Target, UBP-type domain-containing protein: MSDDRAPADRWTVAADGGRPEGRTCSHTERAADGLGAFDGRGCEECVAAGSTWVHLRMCLVCGHVGCCDSSRGAHATAHYERSGHPLVRSVEPGETWAWCYTDEVFLLPAGP

Starting nanobody, numbered sequentially along the chain: EVQLVESGGGLVQAGGSLRLSCVASGIILRHYLMAWYRQPPGNERDWVATIADDIPKYADSVKGRFTVSRDNAKNTLYLQMNSLEPEDTATYYCWDTTNEIWGQGTLVTVSS

In silico complex, binder last:
Amino acid sequence: MSDDRAPADRWTVAADGGRPEGRTCSHTERAADGLGAFDGRGCEECVAAGSTWVHLRMCLVCGHVGCCDSSRGAHATAHYERSGHPLVRSVEPGETWAWCYTDEVFLLPAGP
Amino acid sequence: EVQLVESGGGLVQAGGSLRLSCVASGIILRHYLMAWYRQPPGNERDWVATIADDIPKYADSVKGRFTVSRDNAKNTLYLQMNSLEPEDTATYYCWDTTNEIWGQGTLVTVSS
């Protein structure tokens, strides 16, 4: 298998997160290509504990599904704290945004 | 058709407070990156704040004084502005980053 495919950023910093000088995210290349579409599963930690969540996020590095900070467990942030994986996206229906914890910027899908 | 309508602007003395509203139709605000921008008289538009879900981000010039929030039941984005300074005088615009739609603006004048 050739691995000479140039890394393409599938995520770009949202313009609203930048000042006129612009902002970058040094972590967008960490997003894995092979995670596939979200399959509707719940927060992994909440399911294991029998608890509930408000909104779901998916780690773009490994596919972990965790709950948002408004949830009792805040498991998406806990996953970032344990793993160092810097990127999470919303998996709520109709939402296309992502967040980089490390660079503290919002991301949107890059064009084709 | 997406529309964003700002209101709540007016004349306020320095040190005062004001809350702006942006009512959306044609979209469900919760799903999108929503932002506030402002255009001081005779100057370019400046970014003020952005929110997605429960994650806000602010320009350095307004941190600690301004709070962005929303009420999903009313499909309304808010900007609470405290400790206002004359330099905050501007027309304030609501912006939908995902659909690239501006509101019409609401004027805030801060007098000394």

All structures and outcomes here come from a structural model and are plausible predictions, untested by experiment.

## Design 1: positions 53 and 54

The binder gets tryptophan in place of Asp53 and tyrosine in place of Asp54. Both CDR2 aspartates form salt bridges with target Arg57, and they hydrogen-bond to target His55 and Ser70, respectively.

In the model, these substitutions greatly weaken binding, so the starting nanobody remains the baseline. No reliable pose emerges, possibly because two bulky rings cannot replace the charges around the arginine.

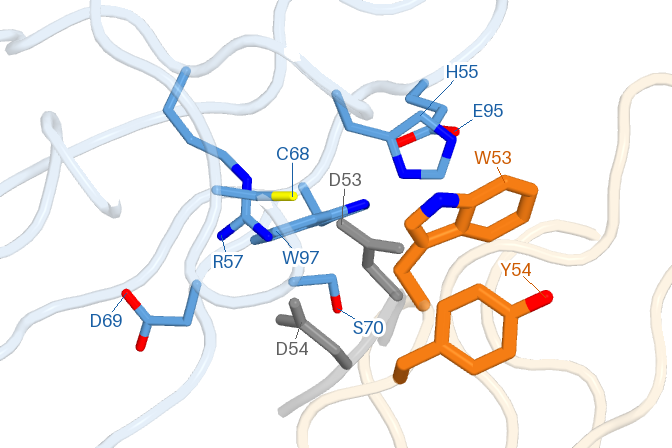
Trp53 and Tyr54 overlaid on the earlier pose near target His55, Arg57 and Ser70, with old side chains gray, new ones orange and target residues blue. Throughout, dashed lines are the polar contacts of just the one model drawn; some don't hold up in repeat predictions, and the text doesn't count them.

## Design 2: positions 30 and 33

CDR1 takes lysine in place of Arg30 and tyrosine in place of Leu33. Arg30 bonds with target His55 and Glu95, while Leu33 rests against target Trp97, Phe106 and Leu108.

Given this pair, the model expects much poorer binding. Lys30 only grazes Glu95, and Tyr33 keeps Phe106 but trades its other partners for target Ala14 and Asp16. Either the lost salt bridge or the lost hydrophobic packing could be responsible.

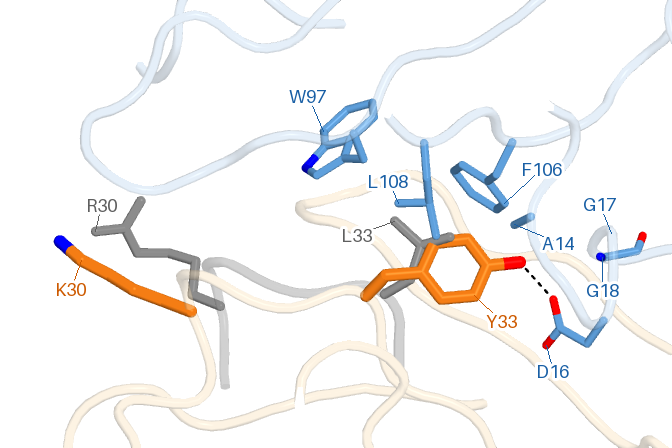
The Lys30 and Tyr33 substitutions, with target Asp16, Trp97, Phe106 and Leu108.

## Design 3: positions 31 and 56

Leucine goes in place of His31, which hydrogen-bonds to target Glu95, and threonine in place of Pro56, a CDR2 residue with no lasting contact.

Predicted affinity goes up, and this becomes the baseline. Leu31 lies against target Gly94, Thr56 finds no partner, and binder Leu33 loses contact with target Trp97. These contacts do not explain the gain.

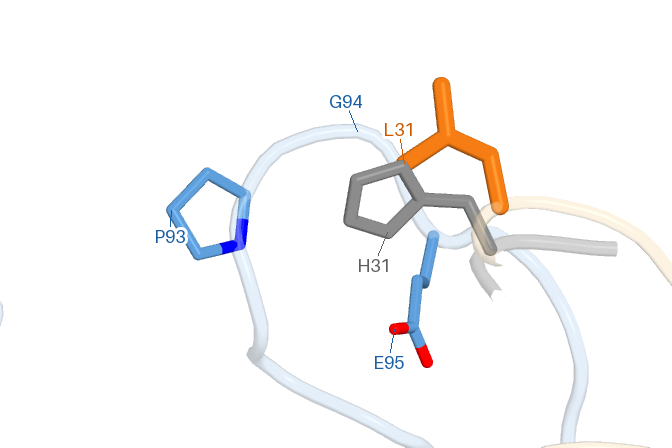
Leucine in place of His31, beside target Pro93, Gly94 and Glu95.

## Design 4: position 97

CDR3 takes tyrosine in place of Thr97, which touches and hydrogen-bonds to target Asp16.

The substitution strengthens modelled binding and is carried forward. Tyr97 covers target Ala14, Ala15 and Leu108, and both it and binder Tyr37 hydrogen-bond to the Ala15 backbone. The larger ring probably reaches nonpolar surface that threonine leaves exposed.

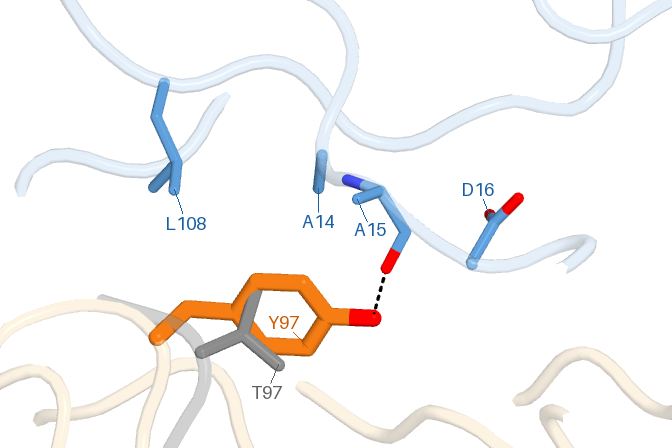
Tyrosine in place of Thr97, with target Ala14, Ala15, Asp16 and Leu108.

## Design 5: positions 31 and 97

Histidine returns in place of Leu31, which now leans on target Glu95, and threonine in place of Tyr97, which covers target Ala14, Ala15 and Leu108.

With both reversals, the model expects diminished binding. His31 hydrogen-bonds to target Glu95 and the Pro93 backbone, but Thr97 hardly reaches the tyrosine's patch. The added polar contacts apparently do not make up for the lost packing.

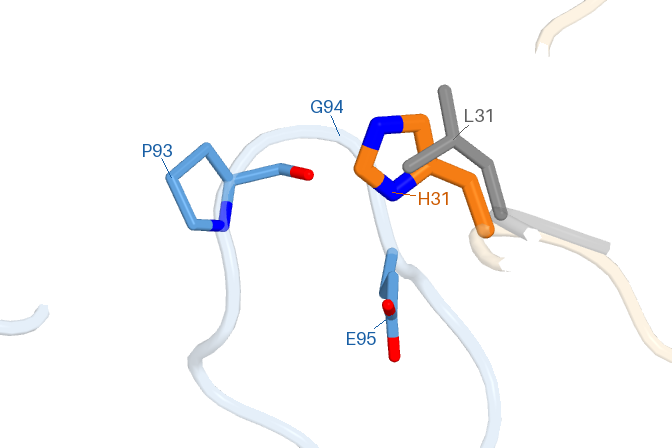
Histidine in place of Leu31, near target Pro93, Gly94 and Glu95.

## Design 6: positions 55 and 97

Serine goes in place of Ile55, which sits against target Trp97, Trp99 and Phe106, and phenylalanine in place of Tyr97, which bonds to the target's Ala15 backbone.

Predicted affinity falls sharply, and no dependable pose is found. Stripping a hydrophobic side chain from the aromatic cluster is a plausible cause, though the two effects are not separated.

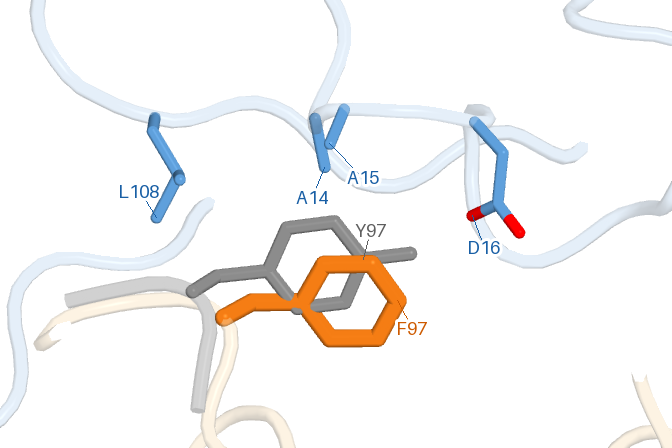
Phenylalanine in place of Tyr97, with target Ala14, Ala15 and Leu108.

## Design 7: positions 54 and 97

Phenylalanine in place of Tyr97 now comes with threonine in place of Asp54, which engages target Arg57, Ser70 and the Asp69 backbone.

Together they greatly weaken computed binding. Thr54 hydrogen-bonds to Arg57 but loses the salt bridge and the bonds to Asp69 and Ser70. Phe97 keeps its packing without the bond to target Ala15. Polar contacts at either site may therefore matter.

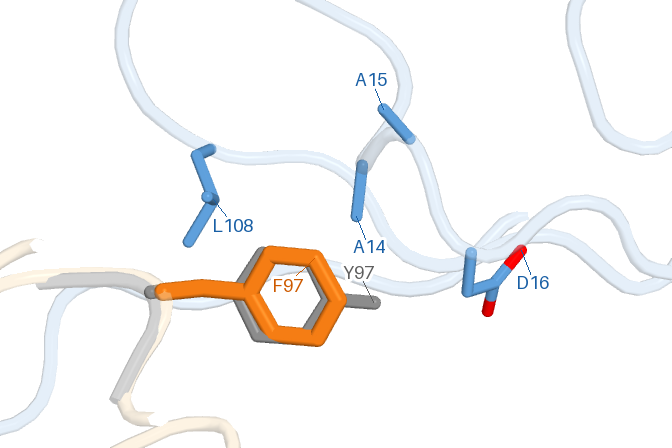
Phenylalanine in place of Tyr97, beside target Ala14, Ala15, Asp16 and Leu108.

## Design 8: positions 31 and 55

Tyrosine goes in place of Leu31, next to target Glu95, and valine in place of Ile55, on the target's aromatic cluster.

Given these substitutions, the model expects far weaker binding. Both new residues keep the same partners, so the contacts offer no clear explanation. Valine may fill the space less well, or tyrosine may be too bulky.

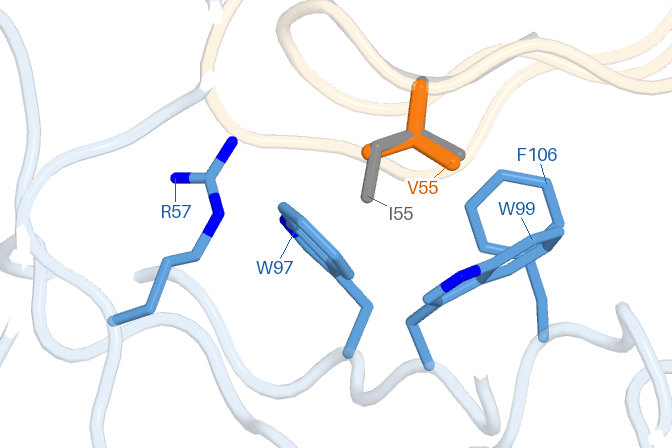
Valine in place of Ile55, with target Trp97, Trp99 and Phe106.

## Design 9: positions 52 and 55

CDR2 takes isoleucine in place of Ala52 and aspartate in place of Ile55. Both original residues touch target Trp97 and Phe106.

Predicted affinity drops steeply, with no trustworthy pose. Isoleucine may crowd the rings, and burying an aspartate against them would probably be costly.

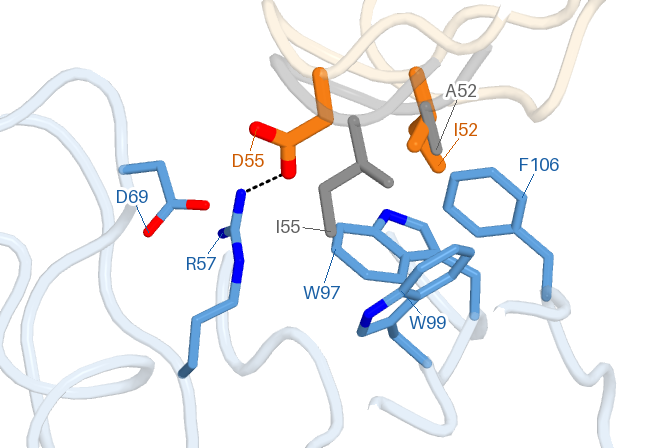
Ile52 and Asp55 in the binder, with target Trp97, Trp99 and Phe106.

## Design 10: position 30

Serine goes in place of Arg30, which in this baseline only brushes target Glu95.

This weakens modelled binding. Ser30 makes no lasting contact. Since little direct contact is lost, longer-range attraction between arginine and glutamate may be what counts.

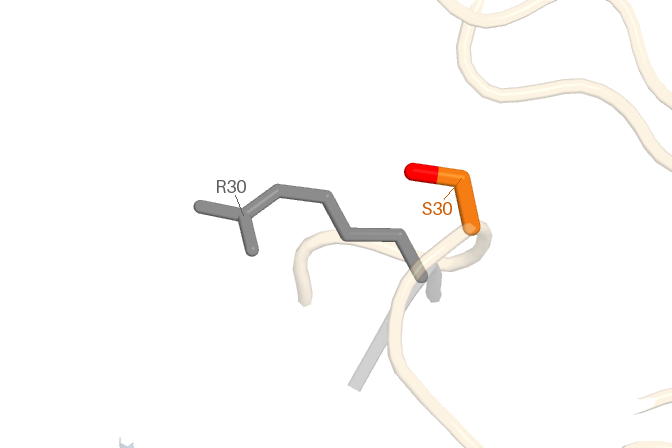
Serine in place of Arg30, with no target residue close enough to draw.

## Design 11: positions 31 and 51

Lysine goes in place of Leu31, which rests on target Glu95, and phenylalanine in place of Ile51, which just grazes target Phe106.

For this pair, the model expects reduced binding. Lys31 skims the target loop without forming a salt bridge, and Phe51 stays peripheral. Lost leucine packing or a disturbed CDR2 could each contribute.

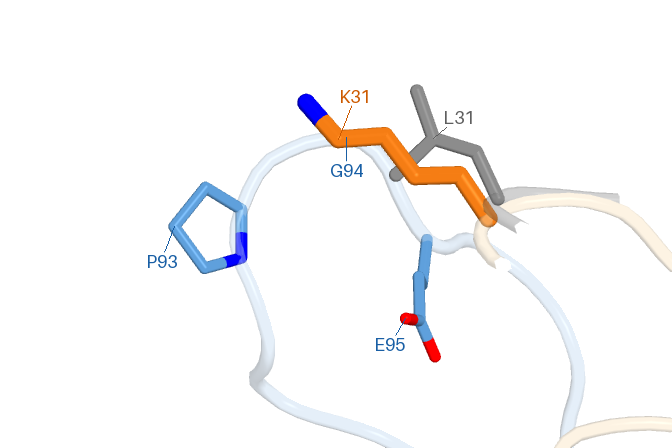
Lysine in place of Leu31, near target Pro93, Gly94 and Glu95.

## Design 12: position 31

Isoleucine goes in place of Leu31, changing the branching of the side chain against target Glu95.

Predicted affinity stays about the same, and the baseline is unchanged. Ile31 has no steady partner, but binder Tyr32 now touches Glu95, perhaps compensating.

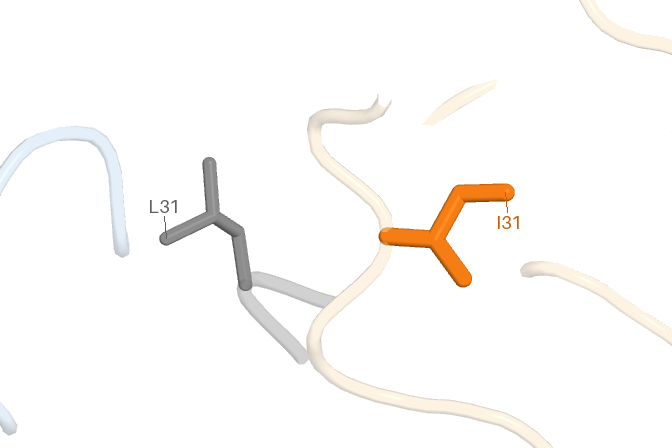
Isoleucine in place of Leu31, with the old binder overlaid on the new pose and no target residue near enough to draw.

## Design 13: positions 31 and 32

Isoleucine in place of Leu31, by target Glu95, is paired with glutamine in place of Tyr32, which has no steady contact in the baseline.

The pair strengthens predicted binding and becomes the baseline. Gln32 hydrogen-bonds to the target's Gly94 and Thr96 backbones and the Thr96 side chain, and lies against target Glu95 and Trp97. Binder Arg30 regains its salt bridge, and Leu33 its contact with target Trp97. Since Ile31 alone changes little, glutamine probably supplies the gain by anchoring this loop.

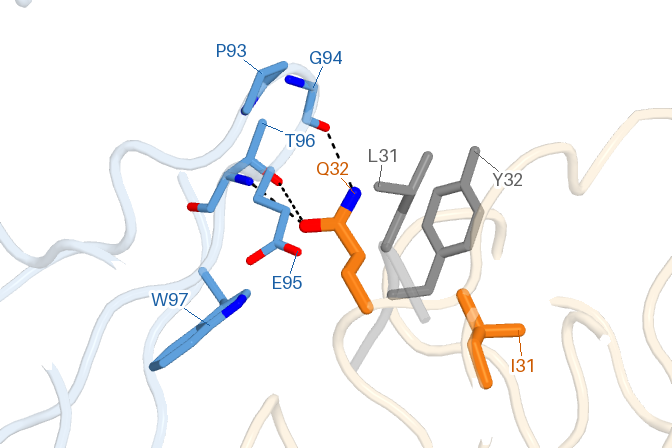
Ile31 and Gln32 in the binder, beside target residues Pro93 through Trp97.

## Design 14: position 97

Histidine goes in place of Tyr97, which spans target Ala14, Ala15 and Leu108.

Given histidine, the model expects poorer binding. His97 keeps both alanines but loses Leu108 and the backbone hydrogen bond, suggesting that the smaller ring lacks the reach.

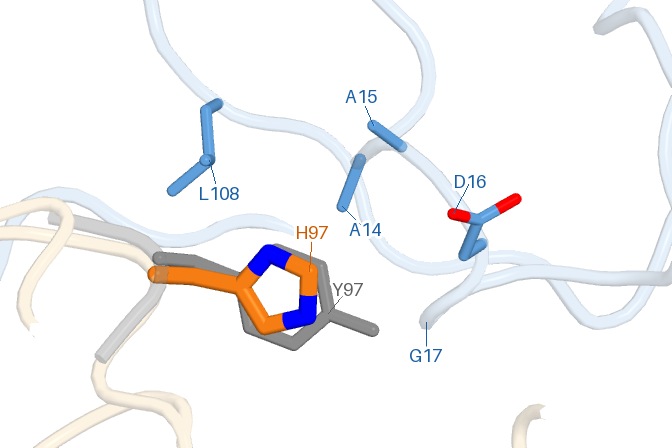
Histidine in place of Tyr97, with target Ala14, Ala15 and Leu108.

## Design 15: positions 30 and 97

Serine goes in place of Arg30, now paired with target Glu95, and valine in place of Tyr97, on the target's alanine patch.

Predicted affinity goes down. The salt bridge disappears, Val97 touches only target Asp16, and binder Gln32 loses its bonds to the target backbone. Earlier results at both positions suggest that each substitution contributes.

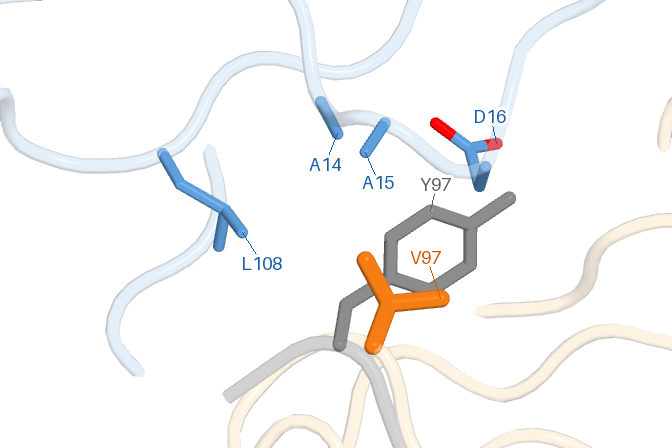
Valine in place of Tyr97, with target Ala14, Ala15, Asp16 and Leu108.

## Design 16: positions 53 and 58

Leucine goes in place of Asp53, which bonds with target His55 and Arg57, and serine in place of Tyr58, which has no lasting contact.

These substitutions greatly weaken computed binding. Leu53 touches target His55, Glu95 and Trp97 but makes neither polar bond. Lost charge pairing is the likely cause, although an indirect effect of Ser58 remains possible.

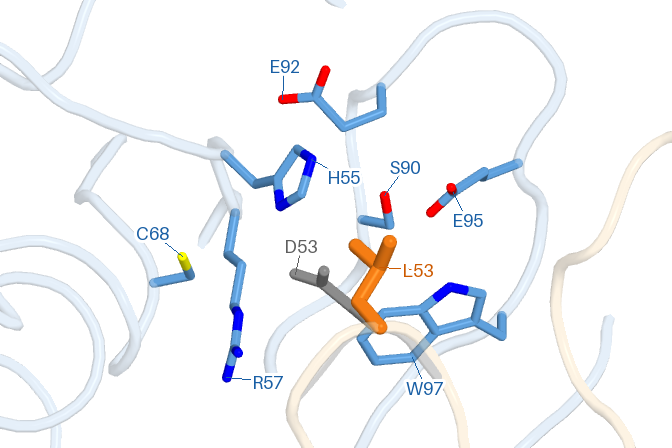
Leucine in place of Asp53, near target His55, Arg57, Glu95 and Trp97.

## Design 17: position 50

CDR2 takes lysine in place of Thr50, which touches target Phe106.

With lysine, the model expects diminished binding. Lys50 keeps Phe106 and gains a salt bridge to target Asp16, but binder framework residue Trp47 loses its packing against target Asp16 and Gly17. That rearrangement may cost more than the new charge pair returns.

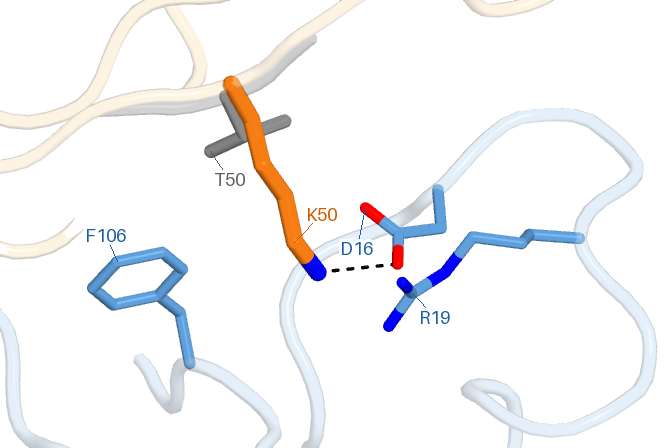
Lysine in place of Thr50, with target Asp16, Arg19 and Phe106.

## Design 18: positions 30 and 52

Valine goes in place of Arg30, the partner of target Glu95, and glycine in place of Ala52, which touches target Trp97 and Phe106.

Predicted affinity declines. Val30 finds no partner, Gly52 trades its packing for a backbone hydrogen bond to target Trp97, and binder Asp53 loses its bond to target His55. Losing either the charge or the methyl group could explain the decline.

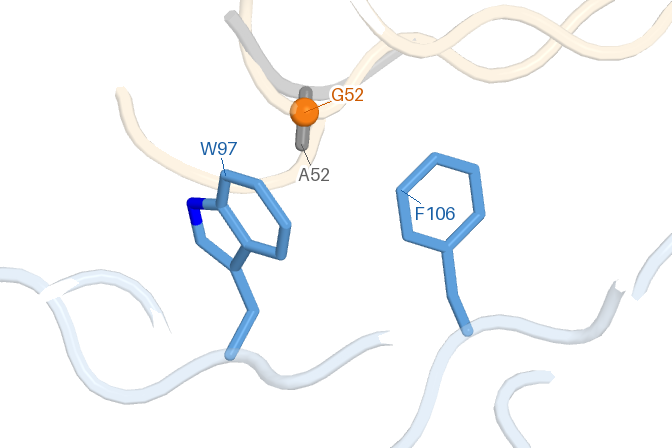
Glycine in place of Ala52, beside target Trp97 and Phe106.

## What the predictions favor

Design 13 is the best overall and is predicted to bind far better than the start, with a confidently modelled interface. It carries Ile31, Gln32, Thr56 and Tyr97.

Its sequence: EVQLVESGGGLVQAGGSLRLSCVASGIILRIQLMAWYRQPPGNERDWVATIADDITKYADSVKGRFTVSRDNAKNTLYLQMNSLEPEDTATYYCWDYTNEIWGQGTLVTVSS

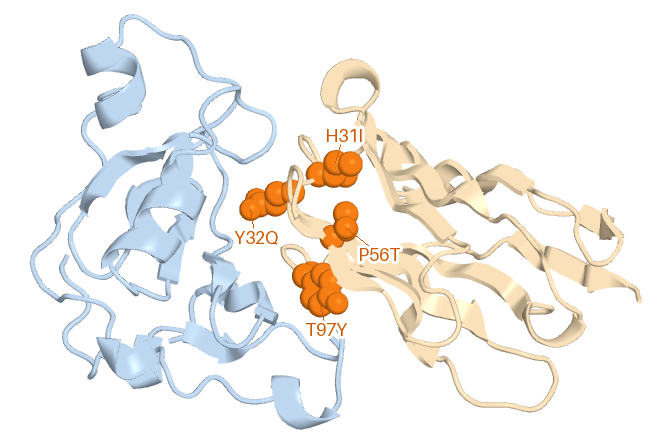
The final complex, with the target pale blue, the binder pale orange and side chains that differ from the start as orange spheres.

The predictions favor compact hydrophobic side chains, binder Leu33, Ala52 and Ile55, against the target surface formed by Trp97, Trp99, Phe106 and Leu108. Beside that core, they favor aspartates at binder positions 53 and 54, facing target Arg57. At the edges, binder Arg30 pairs with target Glu95, while binder Gln32 and Tyr97 each combine packing with hydrogen bonds to the backbone of a target loop. Position 31 accepts leucine or isoleucine, and the contribution of Thr56 is never isolated.

The model argues against a smaller residue at binder position 97, serine at 30 and lysine at 50, despite its extra salt bridge. Every design that replaces Leu33, Asp53, Asp54 or Ile55 is predicted to fare far worse. Each also carries a second substitution, but those four residues are the safest to leave alone.